# Editing a nanobody against the (p)ppGpp hydrolase of Orientia tsutsugamushi

The starting design was a nanobody (VHH) that sat against a largely helical surface of the (p)ppGpp hydrolase from Orientia tsutsugamushi. All structures and outcomes described here were computed, and none was confirmed by experiment.

Target sequence: MHPLEVAYMVADYSFETDTIITAILHDTIEDTTLTKEKIGQEFGHNIAEQVSDLTRIKDNKKISSREMIQTLYNRNKTELLLIKLFDRFHNIQTVSIKPYEKRQEIILETQQEFIPLAEYLKLPEIAIELNKYCELYAS

Starting nanobody: QVQLVESGGGLVQPGGRLRLSCAASGFLIFLYHMQWYRQSPGTERELVAAISSRDGSTDYGDSVKGRFTISRDNAKTTVYLEMNSLKPEDTATYYCSARSSAPHYWGRGTQVTVSS

In silico complex, binder last:
């Protein structure tokens, strides 16, 4: 359900089929036993690379959203930045179910990284909505 | 921690030139509109130059247009202000800022003094 909602949002802003498929698959390596190799077999090399690029695990260590966004920018992966933005937009809507400490971390991260990312990607309406959720859930 | 550290200020003669640097850390500089402001004692802080995060478009205050140039190097996480044809009226503390709709970060400033 979550990946499909993210893919739906991305489809309004991208015409690339691989990007939409990647959005559907974007958490699979991190959250399931589905491997990059299996994705490559089923969907091809490009999609497997894109899903791998969105995975927050590097050398068996989880990396920050900031590091991921910087890496995607450096590699000129604008379509994958859209996926990261809409993934956060979806997740912030339910942040109230997280423990207080985690909720505050997500809110701060959203304010420092994802609101500016939305503006960078020329999506000011998303930046406004992100801020609305941050204010709503900042106890 | 978000940090903006200005450097390159100093004393220079009228007609001289200076290059200010703003080193940024703790945030993704490429996502922010970067700006230079200045303030003389007893005055309000005024915008000197701005550079857009996305397309690199620039804007300048009327009093510095044609003399100052803002630029950014996202790989070095640094913003620059090239100041040419300096005048005594340019004497001020110069501040770097990083702006988005929500956060607006400021550096501590660097002094530029234009005097004979």
């Amino acid at each position: 359900m979550h990946p499909l909602e993210v893919a739906y949002m991305v489809a309004d802003y991208s015409f690339e089929t691989d990007t939409i498929i990647t959005a559907i698959l974007h958490d699979t390596i991190e959250d399931t036993t589905l491997t990059k190799e299996k994705i490559g077999q089923e969907f091809g090399h490009n999609i497997a690379e894109q899903v791998s690029d969105l995975t927050r695990i590097k050398d068996n260590k989880k990396i920050s959203s900031r590091e991921m966004i910087q890496t995607l920018y450096n590699r000129n992966k604008t379509e994958l930045l859209l996926i990261k933005l809409f993934d956060r937009f979806h997740n912030i809507q339910t942040v109230s179910i997280k423990p207080y400490e985690k909720r505050q971390e997500i809110i701060l991260e959203t304010q420092q990284e994802f609101i500016p990312l939305a503006e960078y990607l020329k999506l000011p309406e998303i930046a406004i909505e992100l801020n609305k959720y941050c204010e709503l859930y900042a106890s | 921690q978000v940090q903006l550290v200005e450097s390159g200020g100093g004393l220079v003669q009228p007609g001289g030139r200076l290059r200010l640097s703003c080193a940024a850390s703790g945030f993704l500089i490429f996502l922010y509109h970067m700006q230079w402001y200045r303030q003389s004692p007893g005055t309000e802080r005024e915008l000197v130059a701005a550079i857009s995060s996305r397309d690199g478009s620039t804007d300048y205050g009327d009093s510095v247009k044609g003399r100052f140039t803002i630029s950014r190097d996202n790989a070095k996480t640094t913003v620059y202000l090239e100041m040419n044809s300096l005048k005594p009226e340019d004497t001020a503390t110069y501040y770097c800022s990083a702006r988005s709709s929500a956060p607006h970060y400021w550096g501590r400033g660097t002094q530029v003094t234009v005097s004979s």

Residues are numbered sequentially along each chain, not by an antibody scheme. In the nanobody's CDR1, L28, F30 and L31 lay across target residues R66, I69, Q70, Y73, P116, L117 and Y120. On either side of them, the G26 backbone hydrogen-bonded to target R66, and Y32 to the backbone of target Q112. R54 of CDR2 reached target Y120 and K122, while framework N74 hydrogen-bonded to target Y73. From CDR3, S100 rested on target P116 and S101 hydrogen-bonded to target E119.

Each candidate was made by editing the best nanobody so far, called the parent, and was compared with it.

## 1. F27Y+F30L

In the parent, F27 only grazed target R66, whereas F30 packed against target I69, Q70, Y73 and Y120. Together, F27Y+F30L yielded a much looser predicted binder. No reliable pose emerged. Leucine may have been too small to replace the ring at position 30, although the hydroxyl added at position 27 could also have contributed.

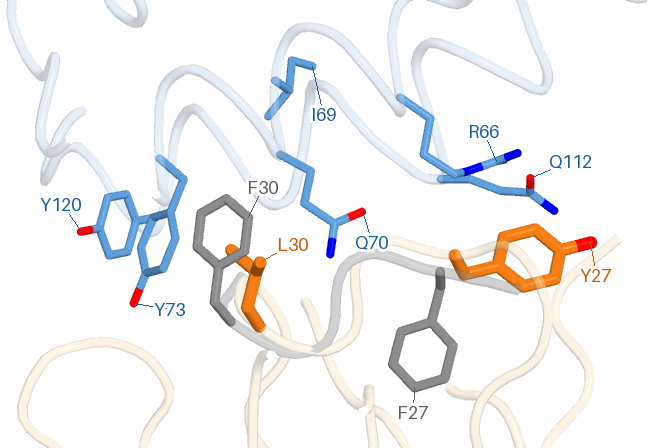
F27Y+F30L near target R66, I69, Q70, Y73 and Y120, with old side chains in gray, new ones in orange and target residues in blue. In every panel, a dashed line is a polar contact in that particular model; the text follows the consensus of the predictions, so the two can differ.

## 2. Y105T

Y105T shortened a CDR3 residue that lightly touched target Q112. Predicted binding worsened, and the candidate could not be placed with confidence. So faint a contact hardly explained the loss; the ring may have helped to support the loop.

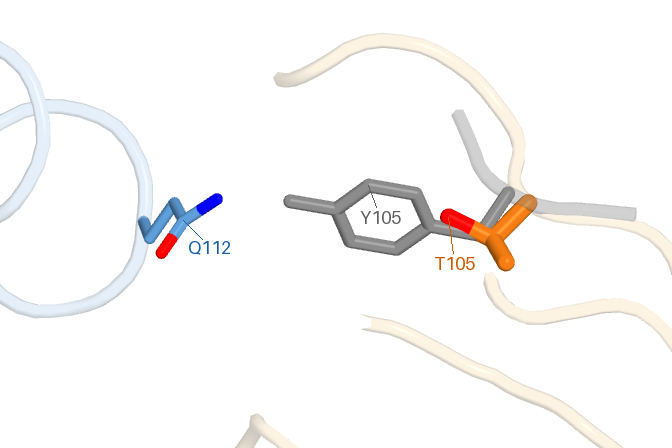
Y105T beside target Q112.

## 3. G26V

G26V added a branched side chain where the nanobody backbone hydrogen-bonded to target R66. The edit seemed to hurt modelled binding and left the pose uncertain. Glycine can adopt backbone angles that are unfavorable for valine, and the start of CDR1 may have needed that freedom.

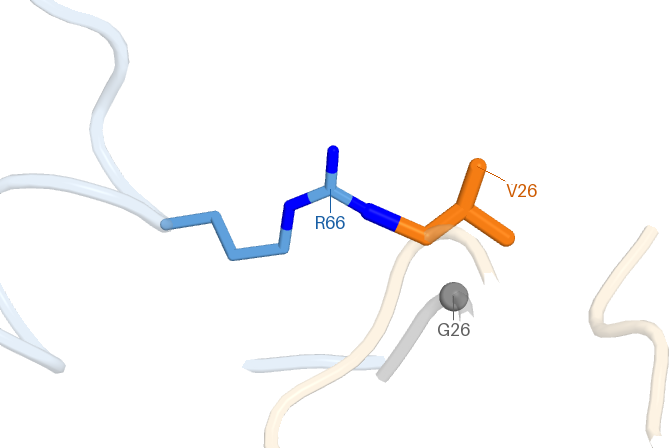
G26V beside target R66.

## 4. F27K

F27K replaced the ring that brushed target R66 with a flexible, positively charged chain. The prediction was that this edit would severely compromise binding, and no dependable pose was found. Lysine may have been repelled by the arginine, or the phenylalanine may have served to hold CDR1 in shape.

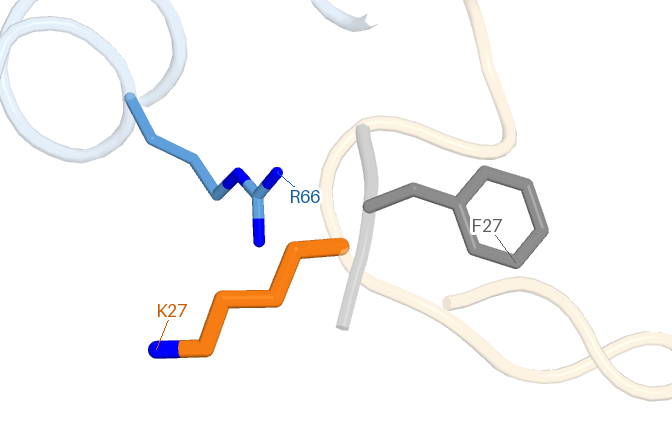
F27K near target R66.

## 5. L31G+Y32L

The parent's L31 lay against target P116, L117 and Y120, while its Y32 touched target P116 and hydrogen-bonded to the backbone of target Q112. Applied together, the edits gave a far weaker predicted binder with no settled placement. Leucine could not supply the tyrosine's hydrogen bond, and glycine may have loosened the loop, but their effects could not be separated.

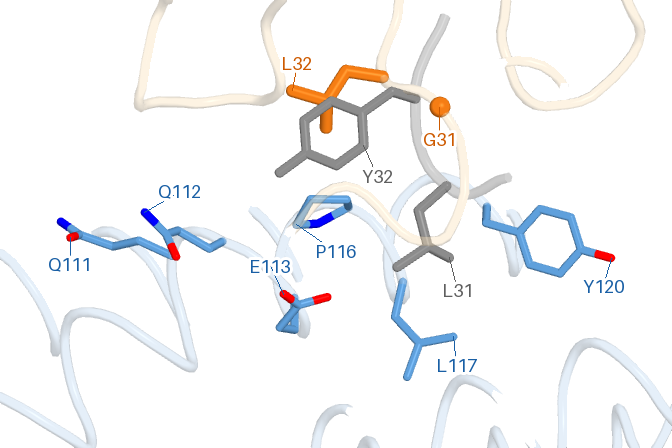
L31G+Y32L among target Q112, P116, L117 and Y120.

## 6. P103V

P103V altered a CDR3 proline in marginal contact with target Q111. Computed binding improved, and this candidate became the parent. Valine still only skimmed target Q111, so the local contacts did not explain the gain. Elsewhere, nanobody R54 ceased to pack against target Y120 and K122 and no longer sat close to that lysine's like charge. Removing the proline's backbone constraint may have let the nanobody settle more comfortably.

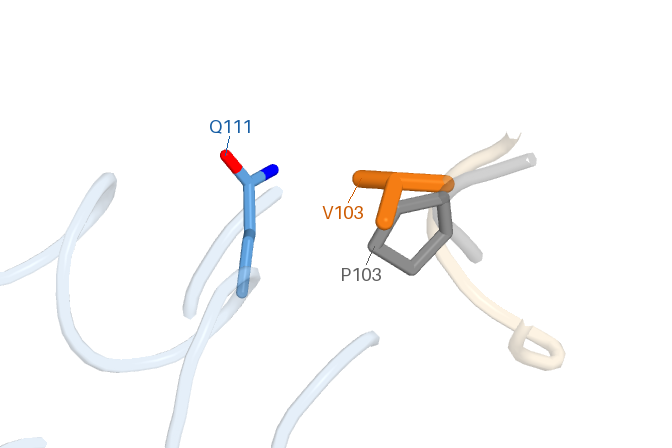
P103V beside target Q111.

## 7. L28W+L31F

These edits put aromatic rings in place of L28, which lay against target R66, I69 and Q70, and L31, which now met target E113, P116, L117 and Y120. The pair appeared to hurt predicted binding badly. No trustworthy pose resulted, possibly because one or both rings were too bulky for the space the leucines had occupied.

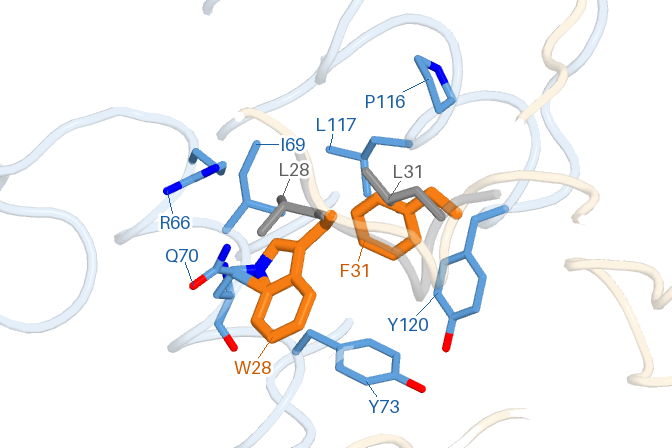
L28W+L31F with target R66, I69, Q70, P116, L117 and Y120.

## 8. L28Q

L28Q placed a polar amide where leucine had packed against target R66, I69 and Q70. With this edit, binding was expected to be greatly compromised, and the complex had no well-defined arrangement. Since glutamine is close to leucine in size, the result suggested a need for nonpolar surface against target I69 and the aliphatic parts of its neighbors.

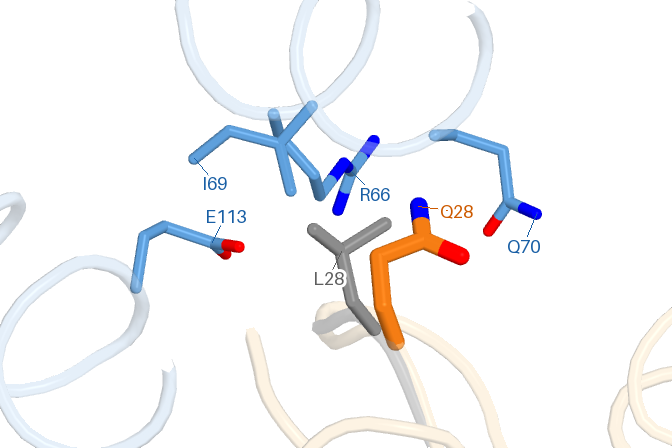
L28Q facing target R66, I69, Q70 and E113.

## 9. L28Y

L28Y presented a phenol ring to the same leucine's partners, target R66, I69 and Q70. It produced a much looser binder in the prediction, without a credible pose. Tyrosine offers ample nonpolar surface, so size and shape probably mattered here as well as polarity.

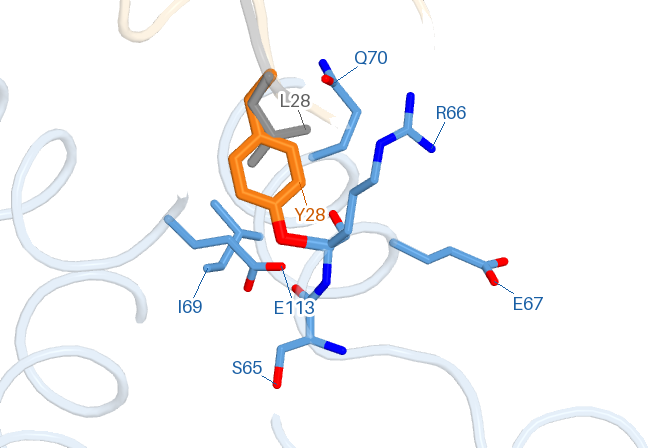
L28Y surrounded by target S65, R66, E67, I69, Q70 and E113.

## 10. L28Q+R54Y

This candidate changed L28, packed against target R66, I69 and Q70, along with R54, which by now only brushed target E119 and Y120. Modelled binding worsened sharply, and the placement was unresolved. L28Q alone had caused a large loss, so the result showed only that R54Y did not rescue it.

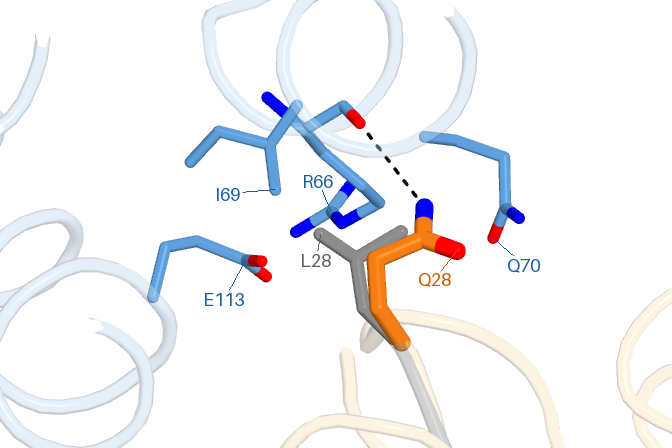
The L28Q edit of this pair, near target R66, I69, Q70 and E113.

## 11. L28Y+Y32N

The leucine facing target R66, I69 and Q70 was edited together with Y32, which rested on target P116 and hydrogen-bonded to the backbone of target Q112. The combination seemed very harmful to computed binding and gave no reliable structure. Asparagine may have been too short to keep the hydrogen bond, but L28Y was enough to account for the outcome.

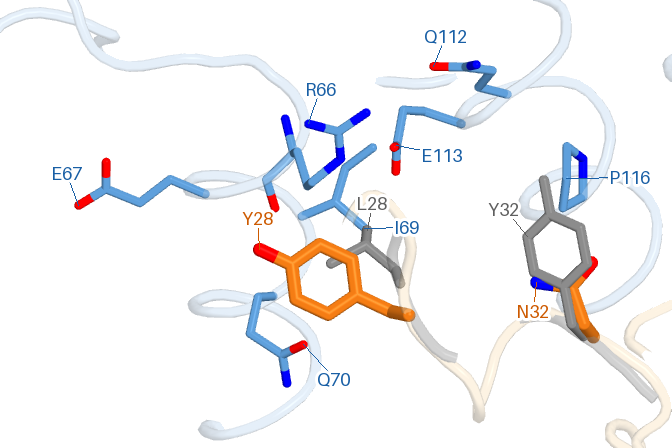
L28Y+Y32N with target R66, I69, Q70, Q112 and P116.

## 12. S100T+Y105L

In the parent's CDR3, S100 rested on target P116, and Y105 now hydrogen-bonded to target Q112. Making both edits was predicted to impair binding. Threonine kept the proline contact, but leucine found no steady partner, and nanobody A102 lost its packing against target I115. Loss of the tyrosine was the likelier cause, in keeping with Y105T, although S100T was not tested alone.

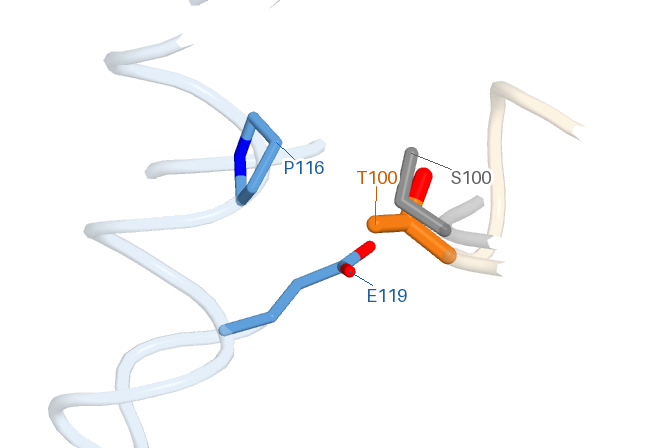
The S100T edit of this pair, near target P116 and E119.

## 13. L31A+R54P

L31A trimmed the leucine lying against target E113, P116, L117 and Y120, while R54P replaced the arginine that skimmed target E119 and Y120. The pair yielded a tighter predicted binder, and both edits were carried forward with P103V.

A31 touched only target P116, P54 packed against target K122, and nanobody L28 gained contact with target E113. A smaller residue at position 31 may have let CDR1 sit closer, while proline offered the lysine an uncharged surface. Neither edit could be credited separately.

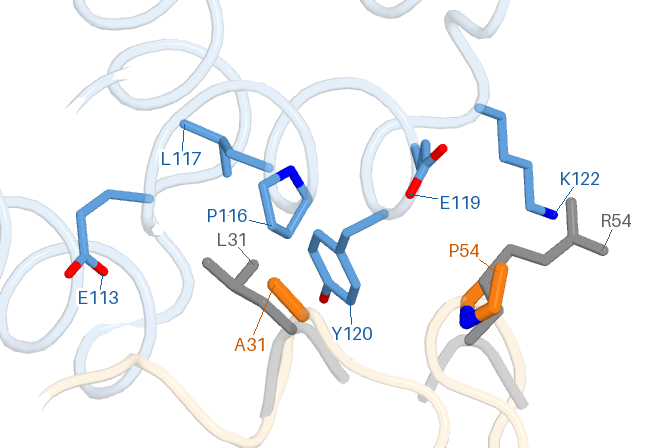
L31A+R54P with target E113, P116, L117, E119, Y120 and K122.

## 14. I29F

I29F enlarged a CDR1 residue that had no persistent contact with the target. Predicted binding improved greatly, and the edit joined the parent. Phenylalanine made no lasting target contact either, but its neighbor F30 regained the packing against target Q70 seen in the starting design. The benefit was probably indirect, perhaps because the ring packed within the nanobody and steadied the loop.

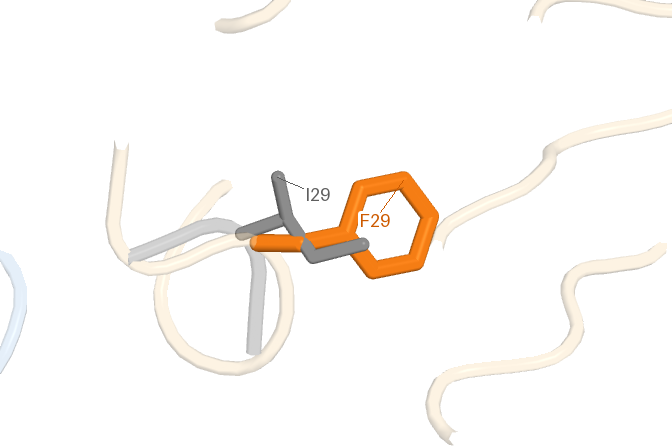
I29F in the nanobody, with no target residue close enough to be drawn.

## 15. G26I

G26I replaced the glycine whose backbone still hydrogen-bonded to target R66. It appeared to weaken modelled binding. Isoleucine made no steady target contact; nanobody F27 now packed against target R66, and F30 lost its contact with target I69. As with valine, a side chain branching next to the backbone may have distorted the start of CDR1.

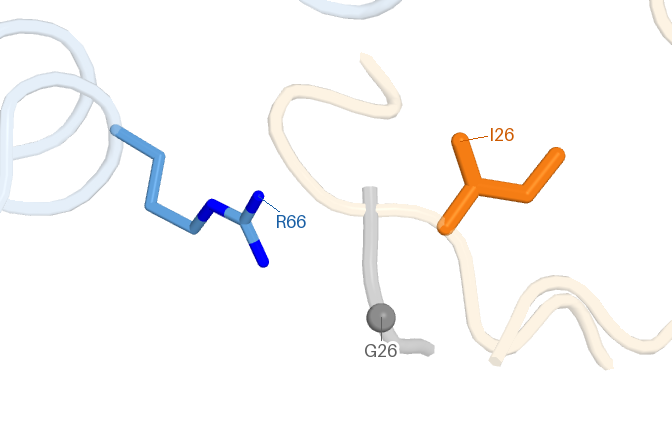
G26I beside target R66.

## 16. G26M+L28K

These edits affected G26, with its backbone hydrogen bond to target R66, and L28, now packed against target R66, I69, Q70 and E113. Binding was expected to suffer severely, and no pose could be assigned with confidence. Lysine would have brought positive charge into a leucine's site beside an arginine, though losing the glycine may have added to the cost.

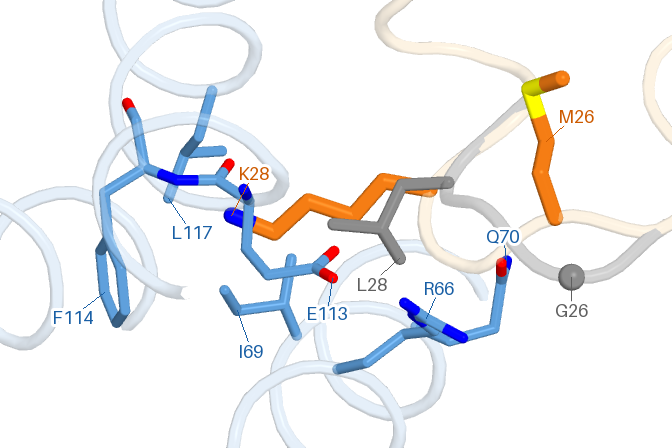
G26M+L28K overlaid on the parent's pose, with target R66, I69, Q70, E113, F114 and L117.

## 17. L28T

L28T put a smaller, hydroxyl-bearing residue in place of the leucine touching target R66, I69, Q70 and E113. It gave a far looser computed binder. Threonine hydrogen-bonded to target E113 through both backbone and side chain, and nanobody G26 gained a backbone hydrogen bond to target Q112, but the leucine's packing was gone. The new bonds apparently could not compensate, perhaps because polar groups must give up bonds to water to form them.

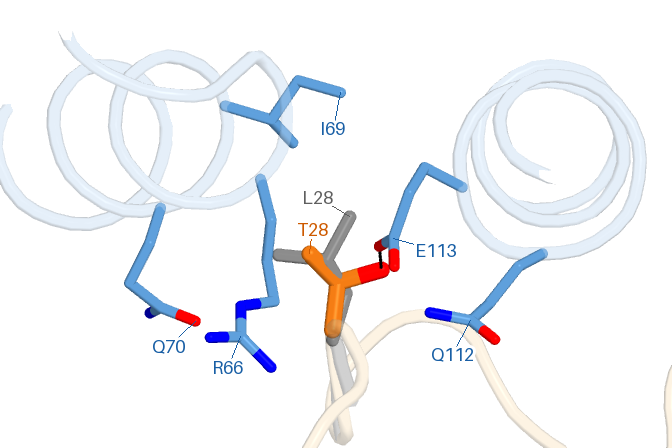
L28T among target R66, I69, Q70, Q112 and E113.

## The best design and what the target favored

The best design was candidate 14, which carried I29F+L31A+R54P+P103V. It was predicted to bind far better than the starting nanobody, and its interface was modelled with confidence.

Final sequence: QVQLVESGGGLVQPGGRLRLSCAASGFLFFAYHMQWYRQSPGTERELVAAISSPDGSTDYGDSVKGRFTISRDNAKTTVYLEMNSLKPEDTATYYCSARSSAVHYWGRGTQVTVSS

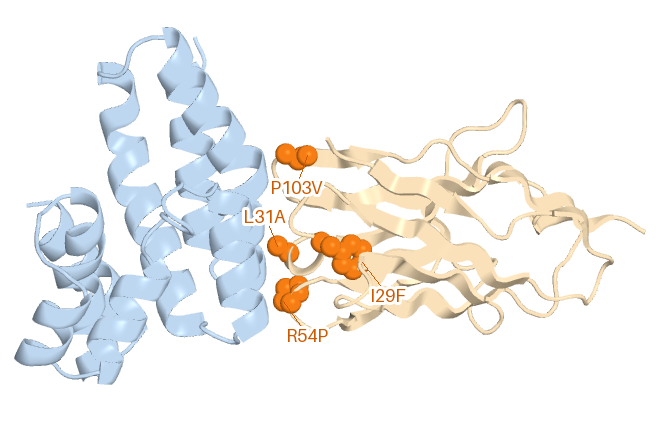
The whole final complex, with the target in pale blue, the nanobody in pale orange and side chains that differ from the start as orange spheres.

The predictions favored an interface built on hydrophobic packing by CDR1. Position 28 called for leucine against target R66, I69, Q70 and E113. F30 supplied a ring against target I69, Q70, Y73 and Y120, and Y32 combined packing on target P116 with a hydrogen bond to the backbone of target Q112, although neither aromatic was edited alone. Loop shape appeared to matter too, with glycine preferred at position 26 and phenylalanine at positions 27 and 29, even though those rings had little or no contact with the target.

Around this core, the predictions favored alanine at position 31 together with proline at 54, next to target P116 and K122 respectively. In CDR3 they preferred tyrosine at 105 and valine at 103, which packed against target Q111 and Q112 in the final complex. Nanobody N74 and S101 hydrogen-bonded to target Y73 and E119 respectively, S100 rested on target P116, and A102 met target Q111 and I115, but the individual value of these contacts was not tested.

The changes that the predictions disfavored were polar, charged or aromatic replacements for nanobody L28, branched residues at position 26, and removal of the rings at positions 27 and 105. On this surface, well-fitted nonpolar packing was computed to be worth more than the hydrogen bonds gained by giving it up.